The target is an SCP domain-containing protein from Strongyloidea, a group of parasitic roundworms. Its binding site combines a helix bearing aromatic and charged side chains, a hydrophobic stretch of sheet, and loops with exposed backbone.

Target sequence: MLKMVYDCTIEANALKHANICVYEHSKNEAQPAFGENLYRTTFSGLNKAIAAYQASYLWWRELRDYGVGPSNNFTLALVHRPEKDIAHYAQMAWDTSYKLGCAVVACPNFTYGVCQYGPSGNWIDNLIYTIGNPCSGCPKSYTCNVTEGLCEKK

The starting design is a 94-residue minibinder with three helices: PKKKVSKDAYRVALKSIFNRGINIEIQIMKAMMKRSGVDEKAIKAFLPVATEFFKKLLKDMYDDDDDDDDDDDDDDKKLDKAEKELEKELKKLQ

Structure prediction before any mutation:
């Protein structure tokens, strides 16, 4: 599993979308397209760090709340479960997505959080990540952080 | 079939996923503190606090695998308390 790296170019793209203040997925024309997680609260102008905490925790908590099943496969059946959205968690955990950029903006009636991921994840009938020993699939030019069990670029 | 892998391989995979979750949350937090105008020295001092906070929060999420009573009220109370504690620490930096 790759360690996520923060990317300022992706952040700028996330900010451009967030500034529109429309709670919908962006029309991302990048090639390859970025994956995208959206968050809104009912409080306009929430502190950016607090909003980041709320968004990232609630997105990741989908794993506990709803589960992904024992196969760890991102199937249409998984996606179509009513009231059990796990797509935010799946994108965060998507092991080939290694770049991240986010923006939090104060919209008129809500605080808007947008995170984008490159390369995009959430491909139907693909594993969210490969279950196995830590670092067992580290790409060329990556090394294992044995403490975290994540592949890091040197 | 609930599981495709041995319990040992599954347990080891959870470590990597746990640490990826922490890594993502910390990077987002750091970036948003920076965009809020928090001084870089203050951000560096806060990151260990935030890391320990997320470790505790996510550890509770993964450690409840054997408790099938599904007392989600306790988890919601822990989340609310943790958020208030994080908010208090963030206010000290402003």
């Amino acid at each position: 599993m790759l360690k996520m790296v923060y990317d300022c170019t992706i952040e700028a793209n996330a900010l451009k979308h967030a500034n529109i203040c429309v709670y919908e997925h962006s029309k991302n024309e990048a090639q390859p397209a970025f994956g995208e997680n959206l968050y809104r609260t009912t409080f306009s102008g929430l502190n950016k760090a607090i909003a980041a905490y709320q968004a990232s925790y609630l997105w990741w908590r989908e794993l506990r709340d709803y589960g992904v099943g024992p196969s760890n496969n991102f199937t249409l059946a998984l996606v179509h479960r009513p009231e059990k959205d796990i797509a935010h968690y799946a994108q965060m955990a998507w092991d080939t997505s290694y770049k991240l950029g986010c923006a939090v903006v104060a919209c008129p009636n809500f605080t808007y959080g947008v995170c984008q991921y490159g390369p995009s994840g959430n491909w139907i009938d693909n594993l969210i990540y490969t279950i196995g020993n830590p670092c067992s699939g580290c790409p060329k030019s990556y090394t294992c952080n044995v403490t975290e069990g994540l592949c890091e670029k040197k | 079939p609930k599981k495709k892998v041995s319990k040992d391989a599954y347990r080891v995979a959870l470590k990597s996923i746990f640490n990826r979750g922490i890594n993502i949350e910390i990077q987002i937090m750091k970036a948003m503190m920076k965009r809020s105008g928090v001084d870089e020295k203050a951000i560096k001092a806060f990151l260990p606090v935030a890391t320990e906070f997320f470790k505790k929060l996510l550890k509770d999420m993964y450690d409840d695998d054997d408790d099938d009573d599904d007392d989600d009220d306790d988890d919601d109370k822990k989340l609310d308390k943790a958020e208030k504690e994080l908010e208090k620490e963030l206010k000290k930096l402003q």

All structures and binding effects described here, however believable, are computed rather than measured. Each candidate adds substitutions to the reference, the best design so far, and is compared with it.

The first candidate makes A13N/M32E in helix 1. Ala13 rests on target Ile131, and Met32 on target Lys48, Ala52 and Cys102 through Val104. The pair is predicted to boost binding and becomes the reference. Asn13 hydrogen-bonds to the target backbone at Thr130 and Gly132, and Glu32 does so at Val104. Either new polar anchor could account for the gain.

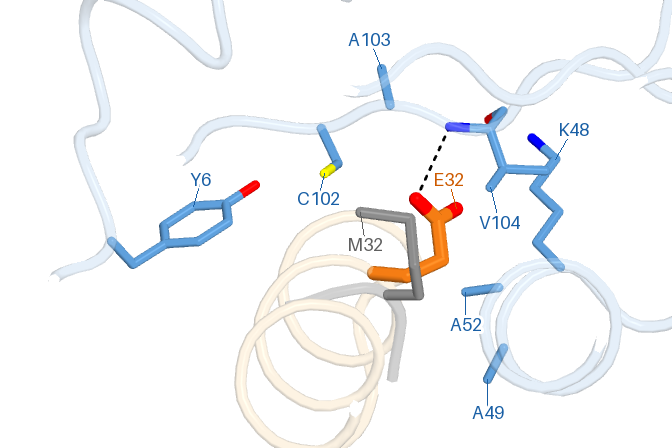
M32E near target Lys48 and Val104, with the old side chain gray, the new one orange and target residues blue. Here and below, any dashes link polar atoms that lie close in one sampled model; a bond that most other predictions lack is treated as absent in the text.

Next comes K15D/R20Y/M61L. Lys15 hydrogen-bonds to the target backbone at Val146 and Thr147, and Arg20 at Leu2, Met92, Trp94 and Ser97, while Met61 lies against target Arg61 and Arg64. Predicted binding diminishes, so the reference stays. Asp15 has no steady partner, Tyr20 keeps only the Met92 hydrogen bond, and Leu61 meets target Tyr57 and Arg61. The lost backbone bonds are the likely cost.

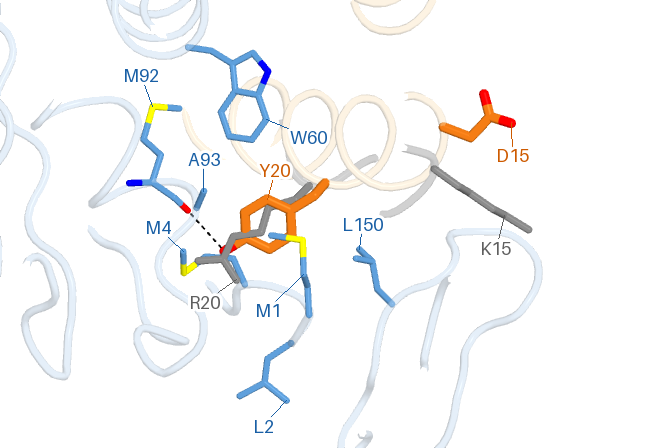
R20Y and K15D, with target Met1, Trp60 and Met92.

In G21A/M29V/F53A, the original Gly21 grazes target Trp60, Met29 contacts target Ala49 and Tyr53, and Phe53 hardly reaches that tyrosine. This set is predicted to boost binding and is carried forward. Ala21 now sits against Trp60, Val29 retains Tyr53, and Ala53 remains marginal. Replacing glycine may fill a small gap and steady the helix, though its share is not isolated.

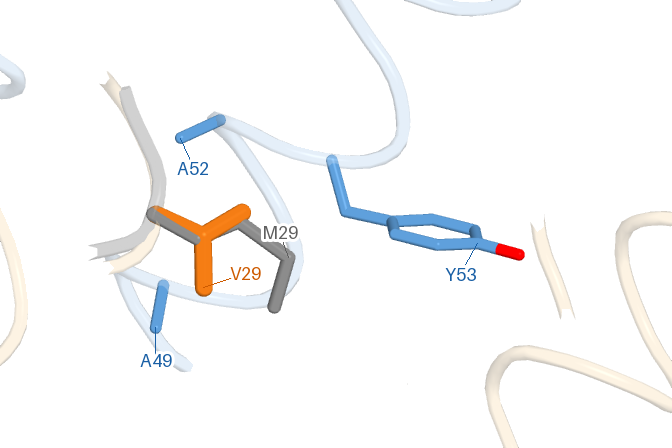
M29V beside target Ala49, Ala52 and Tyr53.

K4N/M61E changes Lys4, a loop residue with no steady target contact, and Met61 of helix 2, which touches target Tyr57, Arg61 and Arg64. Predicted binding is about the same, and neither substitution is kept. Asn4 stays free, while Glu61 hydrogen-bonds to Tyr57 but leaves Arg64, perhaps an even trade.

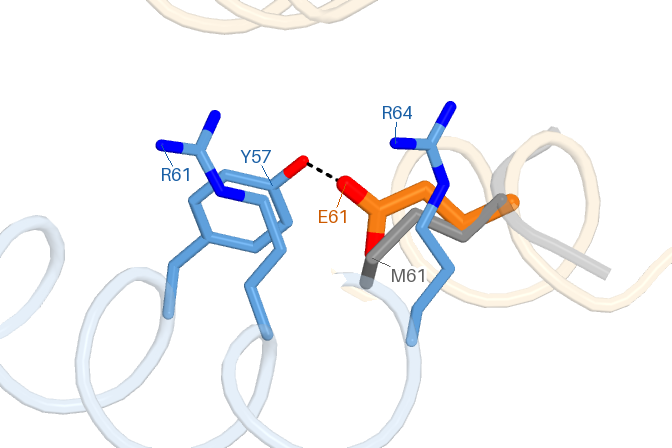
M61E among target Tyr57, Arg61 and Arg64.

Now consider D8N/N13L/A31T/E83Y. Asp8 hydrogen-bonds to target Gly69, Asn13 holds the target's Thr130 loop, Ala31 touches target Tyr6, and Glu83 hydrogen-bonds to target Gln54. The combination is predicted to diminish binding greatly and is dropped. Those hydrogen bonds all disappear, although Leu13 still touches target Tyr129, Thr31 keeps Tyr6, and Tyr83 lies on target Tyr53 and Gln54. Losing several polar anchors together probably matters.

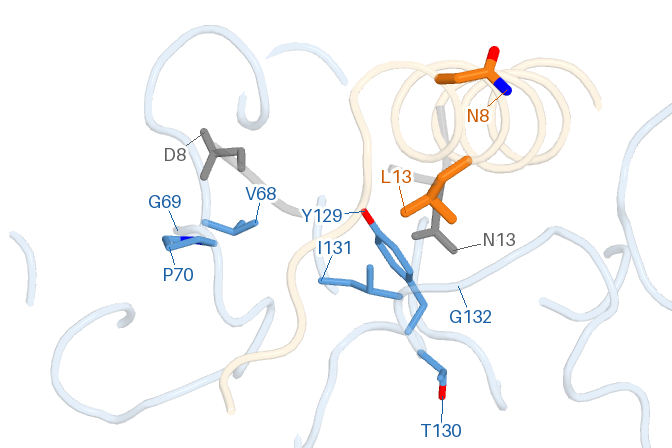
N13L and D8N, with the target loops around Gly69 and Thr130.

K7Y/A50F puts rings at two peripheral positions: Lys7 just brushes target Pro70, and Ala50 target Tyr53. Binding is predicted to diminish, leaving the reference in place. Tyr7 finds no steady partner, while Phe50 reaches target Ala49, Ile50 and Tyr53. Binder Phe54 loses a backbone hydrogen bond to Tyr53, so the added bulk may displace helix 2.

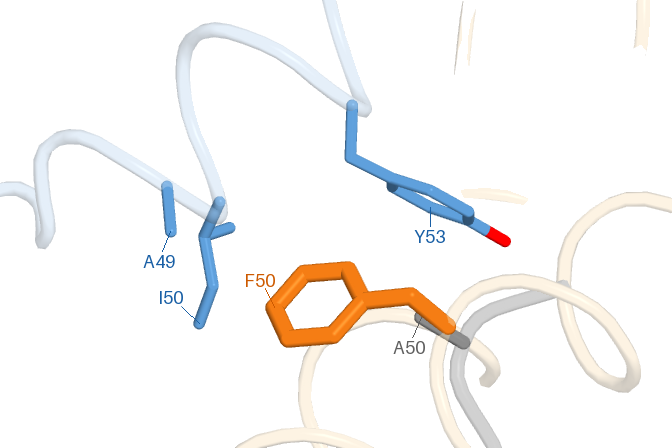
A50F beside target Ala49, Ile50 and Tyr53.

Y62L/E87F replaces Tyr62, which leans on target Leu63, and Glu87 of helix 3, which touches target Ile50. The pair is predicted to diminish binding and is set aside. Leu62 scarcely reaches Leu63, and Phe87 gains no partner beyond Ile50. Binder Tyr10 also leaves Leu63, suggesting a looser fit at that end.

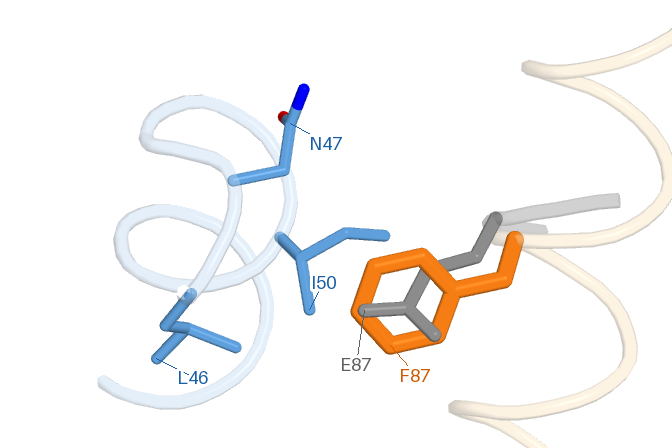
E87F near target Leu46, Asn47 and Ile50.

With M33E/L86F, the substitutions fall on Met33, in faint contact with target Ala49, and Leu86, seated against target Ile50 and Tyr53. Predicted binding diminishes sharply, and the candidate is discarded. Both new residues keep the old partners, so their contacts do not explain the drop. A rigid ring may fit poorly where leucine sat, or the new charge may be costly.

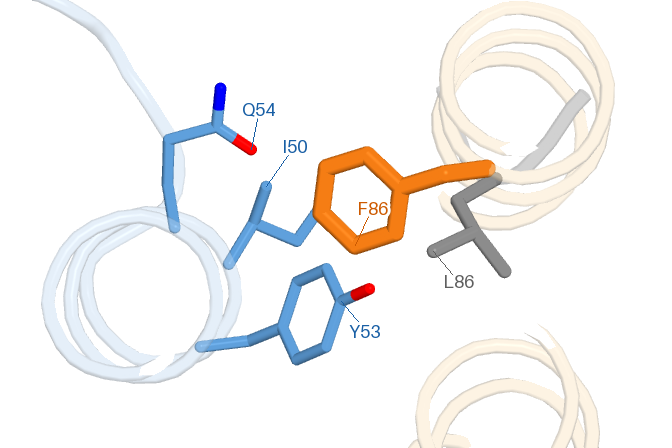
L86F with target Ile50, Tyr53 and Gln54, the old binder overlaid on the new pose.

N13M/Q27F/R35G/L90N spans the interface. Asn13 bonds to the target's Thr130 loop and Gln27 to the backbone of target Met4 and Tyr6. Arg35 touches target Glu11, Leu15 and Ala103, and Leu90 target Ile50. These substitutions are predicted to diminish binding severely and are not retained. The binder cannot be placed reliably, so there are no new contacts to interpret.

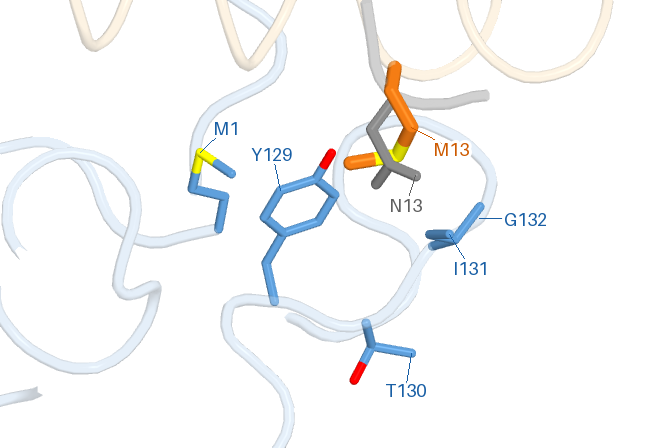
N13M with target Tyr129 through Gly132.

In N13Y/M61G/Y62D, Asn13 is again exchanged at the target's Thr130 loop, along with Met61, which spans target Tyr57, Arg61 and Arg64, and Tyr62, on target Leu63. Predicted binding is essentially unchanged, and the reference stands. Tyr13 touches only target Tyr129, Gly61 skims Arg64, and Asp62 has no steady contact. The contacts leave this tolerance unexplained, but Asn13's hydrogen bonds appear dispensable in some combinations.

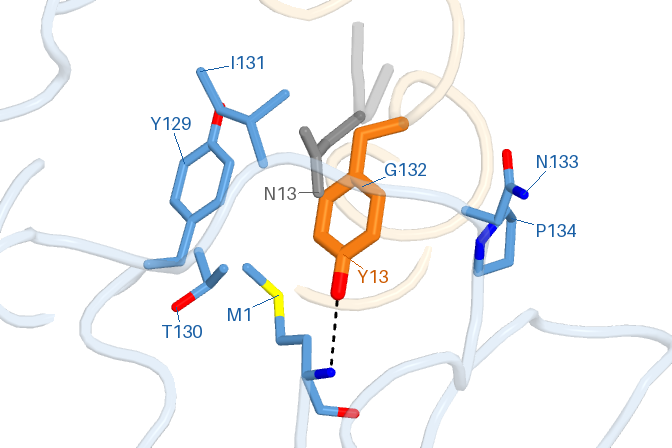
N13Y alongside target Tyr129 through Pro134.

A82Q/L86Q alters helix 3, where Ala82 lightly touches target Tyr53 and Leu86 nestles against that ring and target Ile50. A large loss of binding is predicted, so the pair is dropped. Gln82 makes no steady contact, and Gln86 only grazes Tyr53. A polar amide is probably a poor replacement for leucine on this greasy patch.

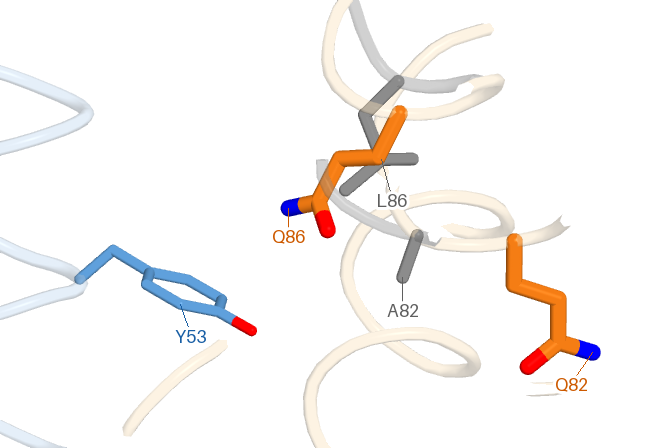
L86Q and A82Q near target Tyr53, the old binder overlaid on the new pose.

Y10L/N13V/F18Y/A31V stays within helix 1. Tyr10 contacts target Leu63 and Tyr129, Asn13 bonds to the target's Thr130 loop, Phe18 has no steady partner, and Ala31 meets target Tyr6. The set is predicted to diminish binding greatly and is rejected. Leu10 disengages, Val13 keeps its packing without the hydrogen bonds, Tyr18 stays free, and Val31 remains on Tyr6. Weakening neighboring anchors at positions 10 and 13 may be responsible, and valine also suits helices poorly.

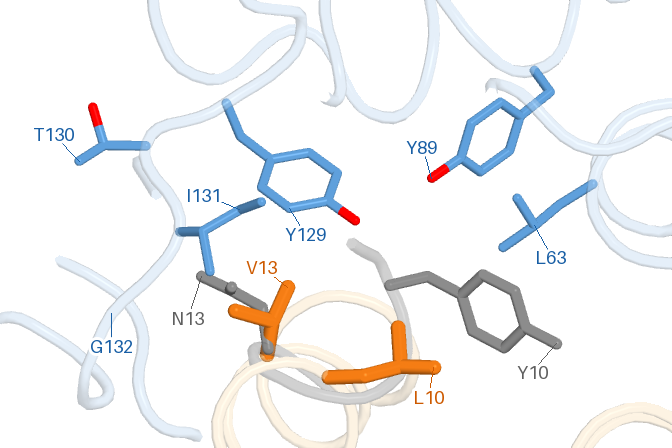
N13V and Y10L, with target Leu63, Tyr129 and Ile131.

N13S/Y62H/L79Y/E87Y involves every helix. On the target, Asn13 holds the Thr130 loop, Tyr62 touches Leu63, Leu79 lies among Tyr53, Tyr57 and Leu58, and Glu87 meets Ile50. Predicted binding diminishes, and nothing is kept. Ser13 bonds only to target Gly132, and Tyr79 trades Leu58 for target Gln54. His62 and Tyr87 gain hydrogen bonds to target Trp60 and Asn47 respectively, apparently too little to offset the losses.

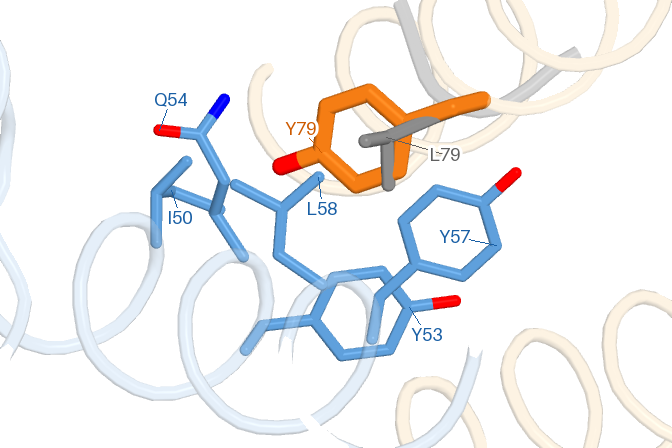
L79Y among target Tyr53, Gln54, Tyr57 and Leu58.

In P1G/V12K/E25M/Q27L, the original Pro1 has no steady partner, Val12 touches target Ile131, Glu25 lies on target Tyr53, and Gln27 bonds to the backbone of target Met4 and Tyr6. This candidate is predicted to boost binding and becomes the reference. Gly1 stays free, Lys12 meets target Gly132, and Met25 covers target Tyr53 and Ser56. Leu27 gives up the hydrogen bonds and settles among target Met4, Val5, Tyr6 and Leu100. A broader hydrophobic center plausibly helps, though no substitution is tested alone.

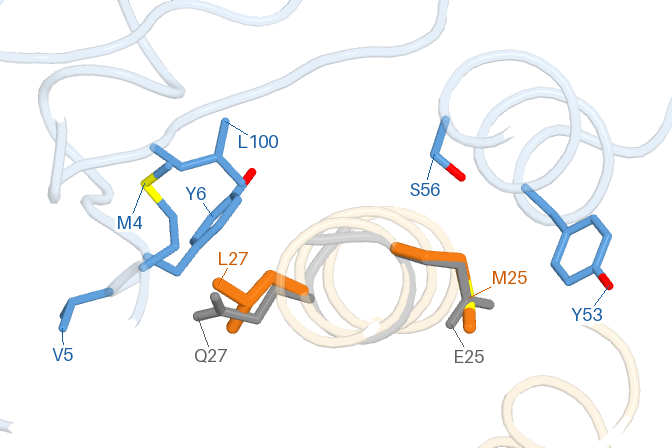
Q27L and E25M, with target Met4, Tyr6, Tyr53, Ser56 and Leu100.

R20S/E32R/L90H replaces Arg20, with its web of bonds to the target backbone, Glu32, beside target Lys48 and Val104, and Leu90, on target Ile50. Binding is predicted to diminish, so the reference holds. Ser20 touches only target Leu150, and His90 brushes target Asn47. Arg32 keeps the backbone bond to Val104 but brings positive charge close to Lys48. Both lost anchoring and repulsion are plausible causes.

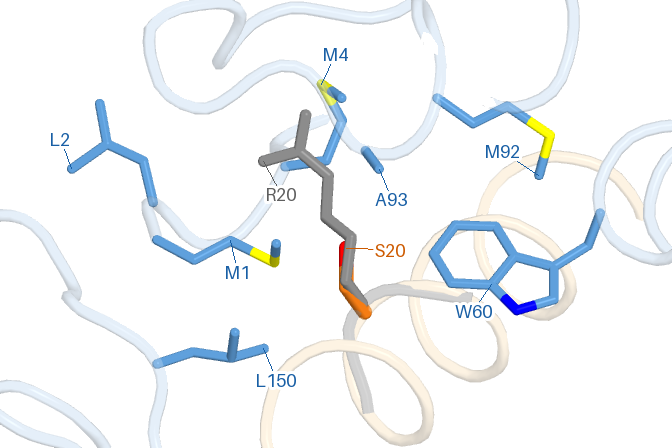
R20S with target Leu2, Trp60, Met92 and Leu150.

The best design overall carries P1G/V12K/A13N/G21A/E25M/Q27L/M29V/M32E/F53A. It is predicted to bind far better than the start, with a confidently modelled interface.

Final sequence: GKKKVSKDAYRKNLKSIFNRAINIMILIVKAEMKRSGVDEKAIKAFLPVATEAFKKLLKDMYDDDDDDDDDDDDDDKKLDKAEKELEKELKKLQ

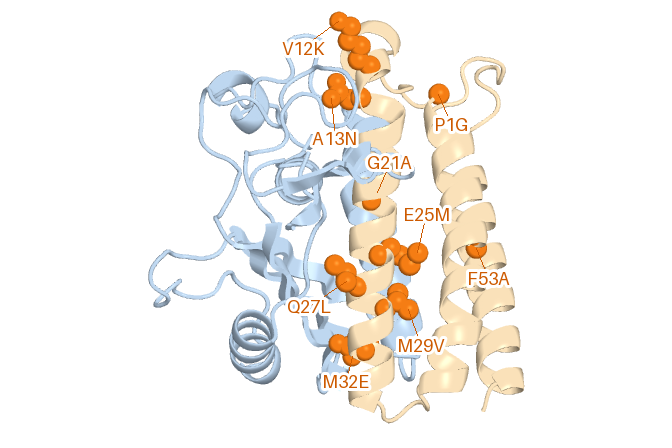
The final complex, with the target pale blue, the binder pale orange and side chains that differ from the start as orange spheres.

For this target, the predictions favor a long first helix with a hydrophobic center and polar anchors on either side. Binder Ile24, Leu27 and Ile28 cover the patch around target Met4 and Leu100, Met25 and Val29 meet target Tyr53, and little Ala21 fits against target Trp60. Binder Asn13, Lys15, Arg20 and Glu32 hydrogen-bond to exposed target backbone, while Arg35 pairs with target Glu11. On helix 3, the favored arrangement has leucines at 79, 86 and 90 along target Tyr57, Tyr53 and Ile50, with binder Asp75 and Asp76 facing the target's arginines. Binder position 61 looks more forgiving.

The predictions disfavor candidates that replace binder Arg20, make position 86 aromatic or polar, put branched side chains at 31, or place positive charge beside target Lys48. Adding aromatic bulk never accompanies a predicted gain. Because every candidate combines substitutions, these preferences are inferences, best supported where they recur, as at binder Arg20 and Leu86.